The target is a transferrin-binding protein B C-lobe/N-lobe beta barrel domain-containing protein from Gammaproteobacteria, possibly one domain of it.

Target sequence: MKIAQLSWISAAMLGLSSLAHAGFDGAISKEEHRQVGESQVWVPFIHSKGKAGIGSTGGKRVDFDGLTVFASQNGEVYTSGSDHNNSKYVFSQVAGQDIWFGEWSSGSSNGQANDRAVYYVGDDTGTTVPTSGSATYTVAGINNGATLAGQFTADFAAQKLNGSLSNSNLAIHLYNNNINAATAEFSGTAVANGLKIGQSQGHFFGADAAFLAGFAKFAGDSTLDTAFGGSKN

Starting nanobody, numbered sequentially along the chain: EVQLVESGGGLVQPGGSLRLSCTASGMISSLYAMGWYRQAPGNQRELAATILSNDKTIYADSVKGRFTISRDKNTVYLQMNSLKPEDTAVYYCHLFDLNLDRDFAEYWGQGTQVTVSS

Predicted starting complex, target first:
Amino acid sequence: MKIAQLSWISAAMLGLSSLAHAGFDGAISKEEHRQVGESQVWVPFIHSKGKAGIGSTGGKRVDFDGLTVFASQNGEVYTSGSDHNNSKYVFSQVAGQDIWFGEWSSGSSNGQANDRAVYYVGDDTGTTVPTSGSATYTVAGINNGATLAGQFTADFAAQKLNGSLSNSNLAIHLYNNNINAATAEFSGTAVANGLKIGQSQGHFFGADAAFLAGFAKFAGDSTLDTAFGGSKN
Amino acid sequence: EVQLVESGGGLVQPGGSLRLSCTASGMISSLYAMGWYRQAPGNQRELAATILSNDKTIYADSVKGRFTISRDKNTVYLQMNSLKPEDTAVYYCHLFDLNLDRDFAEYWGQGTQVTVSS
Repeated sequence: MKIAQLSWISAAMLGLSSLAHAGFDGAISKEEHRQVGESQVWVPFIHSKGKAGIGSTGGKRVDFDGLTVFASQNGEVYTSGSDHNNSKYVFSQVAGQDIWFGEWSSGSSNGQANDRAVYYVGDDTGTTVPTSGSATYTVAGINNGATLAGQFTADFAAQKLNGSLSNSNLAIHLYNNNINAATAEFSGTAVANGLKIGQSQGHFFGADAAFLAGFAKFAGDSTLDTAFGGSKN
Repeated sequence: EVQLVESGGGLVQPGGSLRLSCTASGMISSLYAMGWYRQAPGNQRELAATILSNDKTIYADSVKGRFTISRDKNTVYLQMNSLKPEDTAVYYCHLFDLNLDRDFAEYWGQGTQVTVSS
């Protein structure tokens, strides 16, 4: 009885055993300079392979967990790469999971950097998304080094995600994002400050969609681009 | 391009001390880890000690309390005290340059022999 059902599930999960090395999902708003994905660098006690990571486009990726070793930390937010580099990273971890979200910006001692990107990346292993019921998520965000806080509501019966996050300068609303339970992705409309229309996208992570991460991007004004991540309540 | 110049190895009796130094030449970023790995005959290369650009230090459990890593500009020093025969190895200076403006880079010294025997 249990063995027969585990045999069916094990056959499907054993079919997924060839995916054990490709269990990452992520995105970045601009791919010109940076990429997210599985980490490829090992440095004892600092960097590990096979974790959620980031690197220069065309180069190798380092894990975010290892980046925290070099970072300064304020609450849940890590900052790295500010010391006379052309790059600055501001990022956070979702609930201690191998799920990360944040931003990159080009920096310079002469102040000429205007490029930036927002990203998320996480270990997709064991992710499932319900097709009934609903849940709320406590969500944090990052925009231009500042944090945002809010709540999303996932209606898994209707396959819709709605909610908002804000701080004193910026409010982002997700409006009727579509959930694809088969891919664990969501996407749709984001609105900044009730005025600027953009696009949101992201991914659920963990069993029963325990976590999520994503971003909102705004063509024409990337200073509004905001990364976010959250945990089911 | 970075080059590492090591010095300070040698033969010492158990309980003795040695001090290794390694100087990095060339451009390195503001984010890096620099230190020593060691390799005994028949073993894999393992971390002994490293110091990060933010002055955090990391030691292998086998050397904690006996080895001290320090930095002065582009030179790192490994003070090795209370040396044991199991510390016998080739010690390689290692630099990991974590500048994500471009691809990361690893650099290795040529290695210096440390021999602890009576």

Nothing here is measured: all structures and binding effects are computational predictions.

The first mutant changes Phe96 to Leu in the nanobody's CDR3, and it underperforms the starting baseline in silico. Phe96 rests against Val41, Val43 and His47 in a target loop, whereas the mutant has no reliable pose. Leucine is still hydrophobic, but may cover this surface less well than a broad, flat ring.

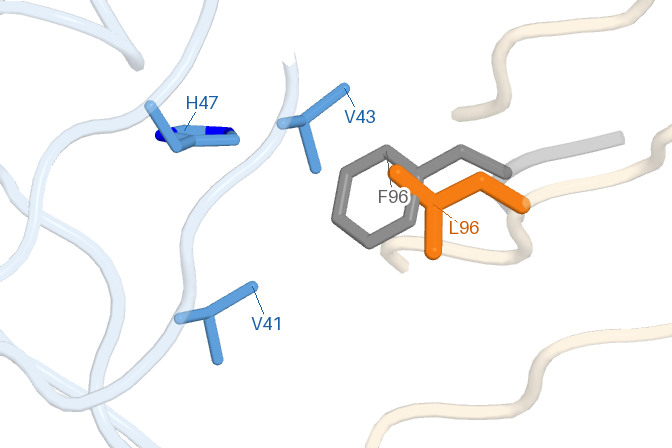
Phe96 to Leu beside target Val41, Val43 and His47, with the old side chain gray, the new one orange and target residues blue. Dashes in these pictures mark polar contacts in a single prediction; only those that persist from model to model count as bonds in the text.

Changing Phe104 to Glu, also in CDR3, is expected to reduce affinity. The ring lies against the target's Val41 and Lys60. Glutamate could in principle pair with that lysine, but no convincing complex emerges, perhaps because a charge sits poorly next to the valine.

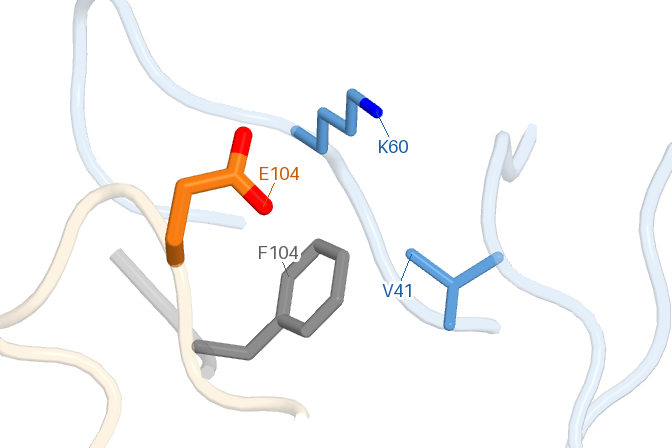
Phe104 to Glu, laid onto the earlier design's pose, with target Val41 and Lys60.

With Asp101 to Gln in CDR3, the modelled interaction gets weaker. Asp101 forms a salt bridge with target Arg34 and hydrogen bonds to the Asn86 backbone and to both the backbone and side chain of Ser87. The mutant's placement is uncertain, but a longer, neutral glutamine cannot keep the salt bridge and may overshoot the other partners.

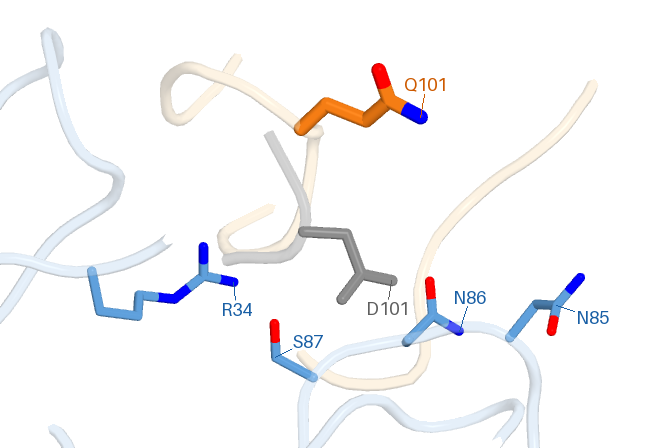
Asp101 to Gln with target Arg34, Asn85, Asn86 and Ser87.

Leu52 to Met, in CDR2, is inferior by the score. Leu52 nestles against the target's Ile46 and Phe70, while the methionine mutant cannot be placed with confidence. Both side chains are nonpolar, so leucine's compact, branched shape may matter.

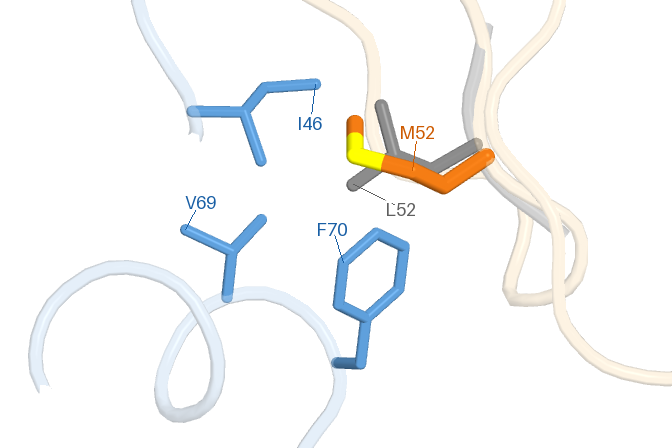
Leu52 to Met with target Ile46, Val69 and Phe70.

A double mutant, Leu52 to His with Arg102 to Glu, is less likely to bind, by the model. Histidine puts a polar ring where leucine meets target Ile46 and Phe70, and glutamate reverses the charge of a CDR3 residue that only grazes target Ser56. There is no dependable pose, and either change could be responsible.

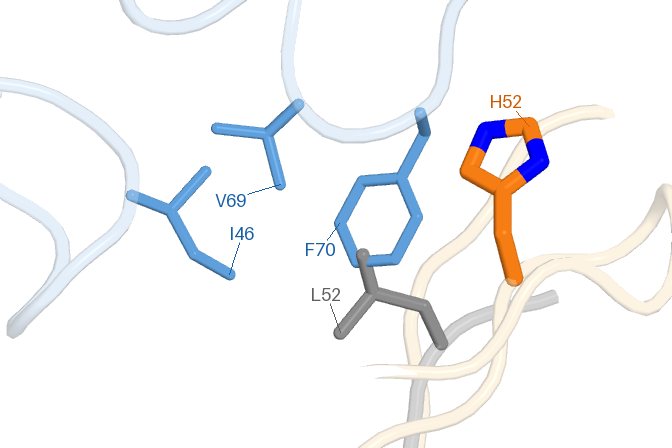
Leu52 to His with target Ile46, Val69 and Phe70.

In CDR1, Tyr32 to Gln is expected to reduce affinity. Tyr32 makes only glancing contact with target Phe70, and the mutant yields no trustworthy pose, so the contacts do not explain the loss.

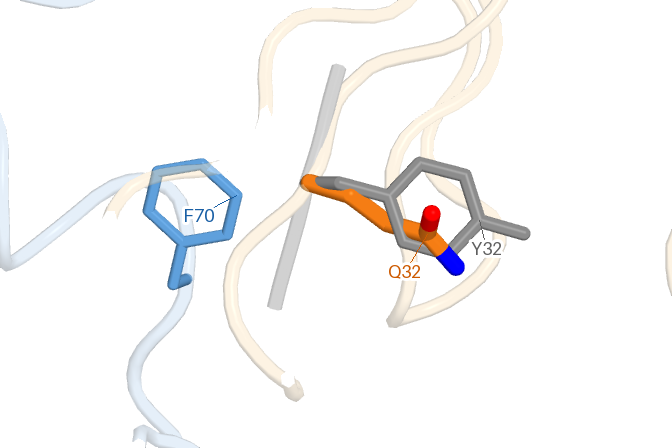
Tyr32 to Gln near target Phe70.

Tyr32 to Val also underperforms in silico, again leaving the binding mode unresolved. Since neither a polar nor a small hydrophobic residue replaces it well, the tyrosine may support the nanobody's own loops more than it grips target Phe70.

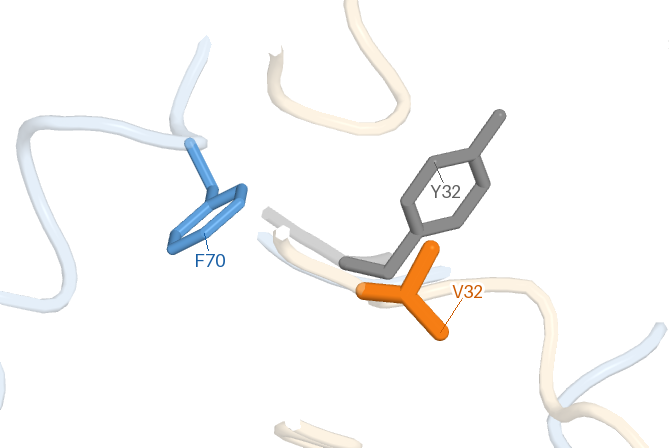
Tyr32 to Val near target Phe70.

The mutant with Phe104 to Ser is inferior by the score. Serine is probably too small to replace the ring's contact with target Val41 and Lys60, though no reliable pose is available to confirm this.

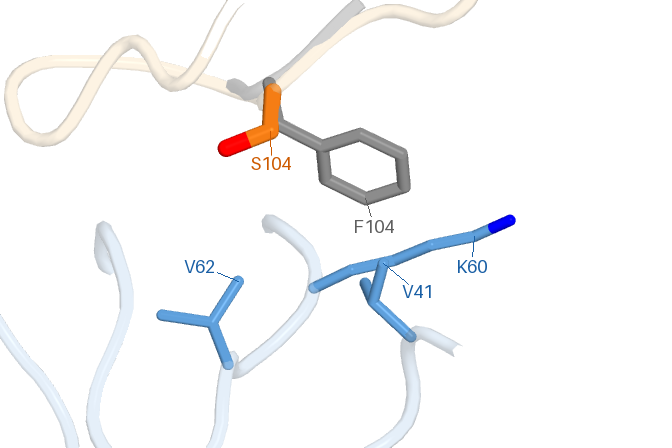
Phe104 to Ser with target Val41, Lys60 and Val62.

With Phe104 to Asn, the modelled interaction gets stronger, and this mutant becomes the baseline. The ring's packing against target Val41 and Lys60 gives way to a hydrogen bond with the Lys60 backbone, while the nanobody's Asp101 loses its bond to the backbone of target Ser87. A neutral amide may offer the reach that serine lacks without the charge that glutamate brings.

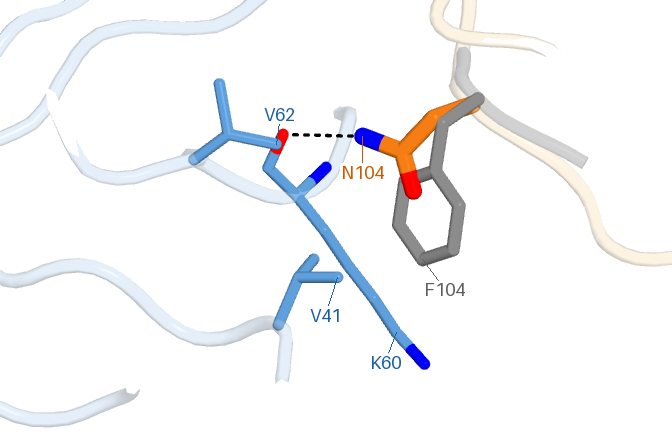
Phe104 to Asn with target Val41, Lys60 and Val62.

Leu31 to Pro in CDR1, together with Ile58 to Phe in CDR2, outperforms the baseline in silico, and both changes are kept. Pro31 retains leucine's contact with target Phe70 and may stiffen its loop. Phe58 lies against target Phe45, where isoleucine touches both Phe45 and Ile46.

The pose also shifts. The nanobody's Ser29, Ser30 and Leu47 gain contacts with target His84, Asp83 and Pro44, respectively. Its Leu52 and Phe96 lose their packing against target Val69 and Val41, and its Asn54 loses a hydrogen bond to the target's Phe70 backbone. The gain cannot be assigned to either change alone.

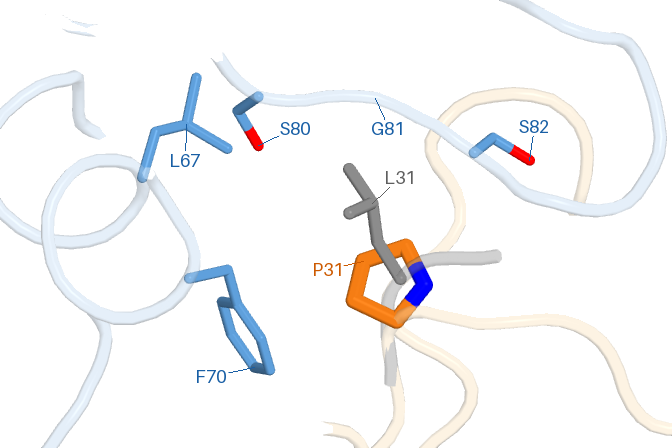
Leu31 to Pro with target Leu67, Phe70, Ser80, Gly81 and Ser82.

Phe58 to Leu is far inferior by the score. Leucine keeps the contact with target Phe45 and adds Ile46, and the nanobody's Leu100 picks up target Leu67, so a simple loss of contacts is not the explanation. In this pose, an aromatic ring may fit against Phe45 much better than an aliphatic side chain. Phe58 stays.

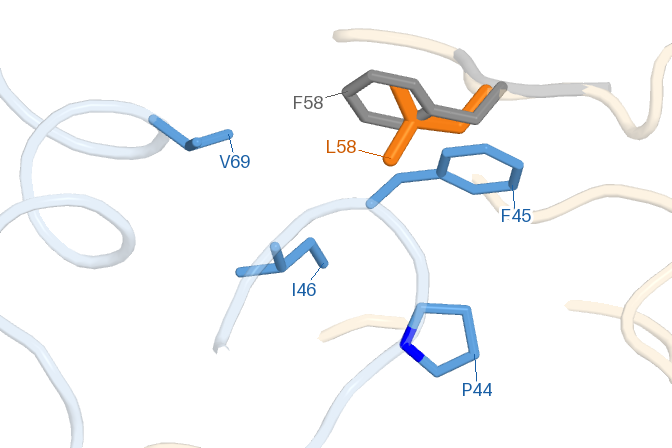
Phe58 to Leu with target Pro44, Phe45, Ile46 and Val69.

Phe96 to Leu, now made on the current baseline, is less likely to bind, by the model. Both residues touch target Val43, but the nanobody's Ser30 loses a hydrogen bond to target Asp83. Leucine has now lost in two backgrounds, suggesting that the ring's bulk helps seat the nanobody.

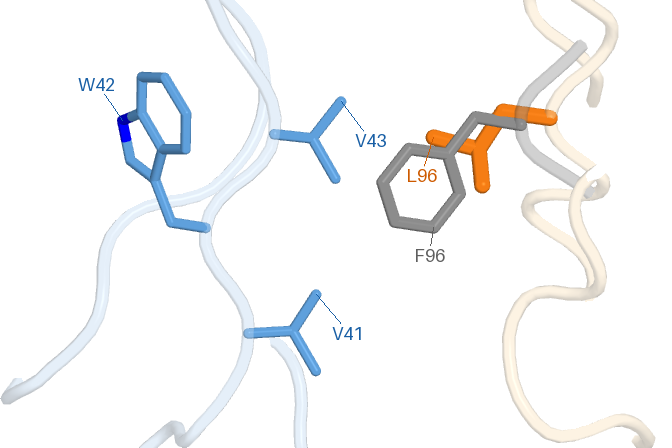
Phe96 to Leu with target Val41, Trp42 and Val43.

Asn99 to Asp, in CDR3, is expected to enhance affinity and is carried forward. Aspartate keeps asparagine's hydrogen bond to target Ser82, adds one to the His84 backbone, and fits closely against both residues. The nanobody's Asp101 also gains contact with target His84, while its Ser29 moves from His84 to Asp83. The carboxylate is nearly the same size as the amide but a stronger hydrogen-bond acceptor, which plausibly suits this polar stretch.

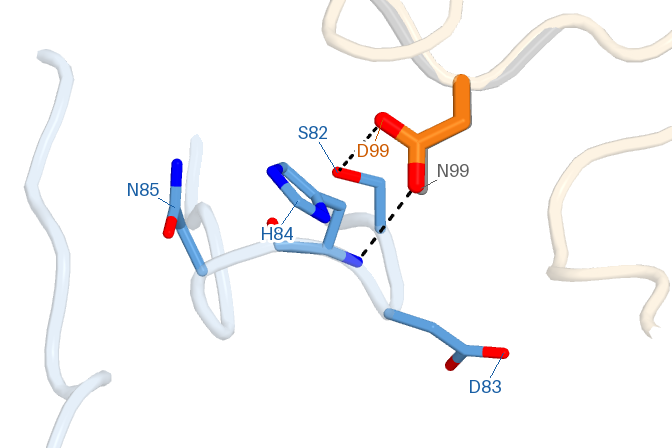
Asn99 to Asp with target Ser82, Asp83, His84 and Asn85.

The mutant with Ser30 to Arg in CDR1 outperforms the baseline in silico and replaces it. Both residues use their backbone to hydrogen bond with target Asp83, but arginine trades serine's side-chain hydrogen bond for a salt bridge and additional packing. The charge pairing likely outweighs the contact that neighbouring Ser29 loses with the same aspartate.

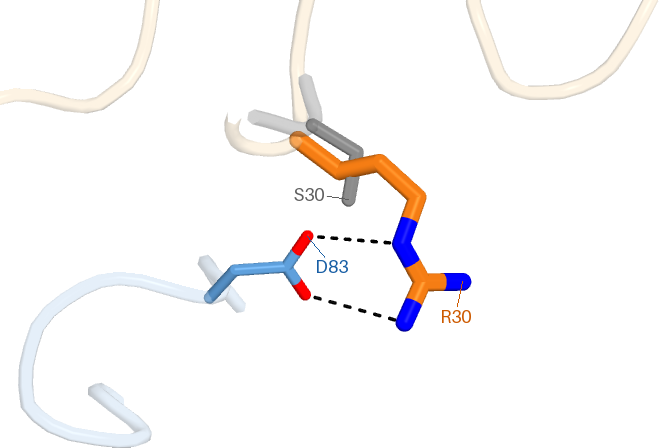
Ser30 to Arg with target Asp83.

Combining Arg30 to Ala with Tyr32 to Leu makes the modelled interaction much weaker. Ala30 has none of arginine's bonds to target Asp83 and merely brushes Asn85, while Leu32, like tyrosine, hardly meets target Phe70. The nanobody's Pro31 and Asp99 both let go of target Ser82, although its Leu98 gains target His47. Losing the Asp83 anchor is a plausible cause, but the earlier Tyr32 changes also underperform, so both may contribute.

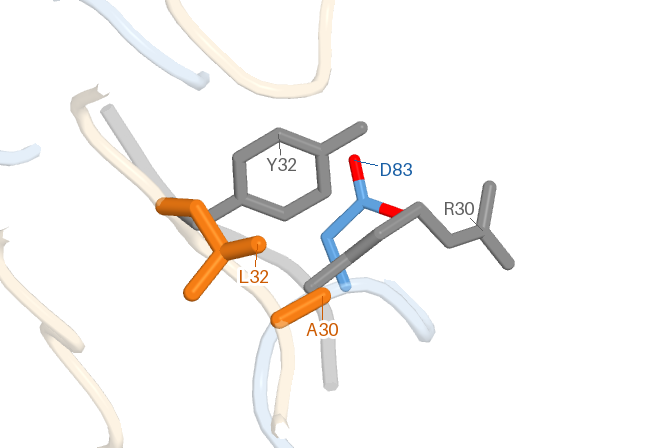
Arg30 to Ala and Tyr32 to Leu, with target Asp83.

The best design overall carries Ser30 to Arg, Leu31 to Pro, Ile58 to Phe, Asn99 to Asp and Phe104 to Asn. It is far superior to the starting nanobody by the score, and its interface is predicted with confidence.

Final nanobody: EVQLVESGGGLVQPGGSLRLSCTASGMISRPYAMGWYRQAPGNQRELAATILSNDKTFYADSVKGRFTISRDKNTVYLQMNSLKPEDTAVYYCHLFDLDLDRDNAEYWGQGTQVTVSS

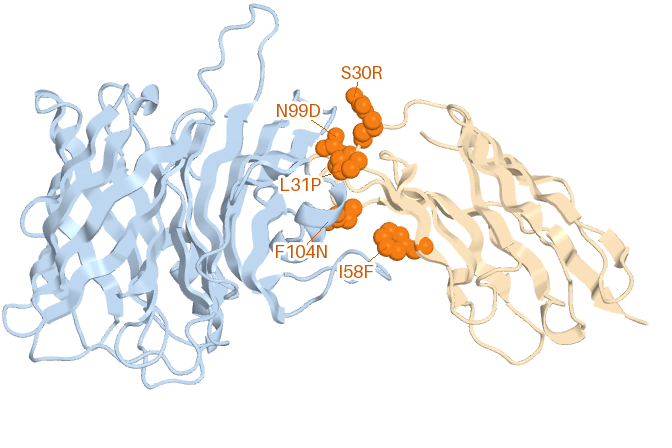
The whole final complex, with the target pale blue, the nanobody pale orange and side chains that differ from the start as orange spheres.

The predictions favor a binder that covers the target's hydrophobic patch with well-fitted nonpolar side chains. On the nanobody, that means aromatic rings at position 58, against target Phe45 and Val69, and at position 96, against Val43. Leucine is preferred at 52, against target Ile46 and Phe70, while Pro31 and Leu98 also meet Phe70. Leu47 covers target Pro44 and Phe45, and Leu100 covers Ile54, Val62 and Tyr89, though positions 47, 98 and 100 are untested.

At the polar part of the site, the predictions favor matched charges and short hydrogen-bond acceptors: Arg30 for target Asp83, Asp99 for Ser82 and His84, and Asp101 for Arg34, Asn85 and Ser87. Position 104 does best with a neutral amide, although in the final model Asn104 rests against target Val41 and it is Asp103 that bonds to the Lys60 backbone.

The changes to avoid, by the model, are leucine at 58 or 96, methionine at 52, glutamine at 101, and glutamate or serine at 104. Tyr32 is best kept too, even though it makes so little contact with the target.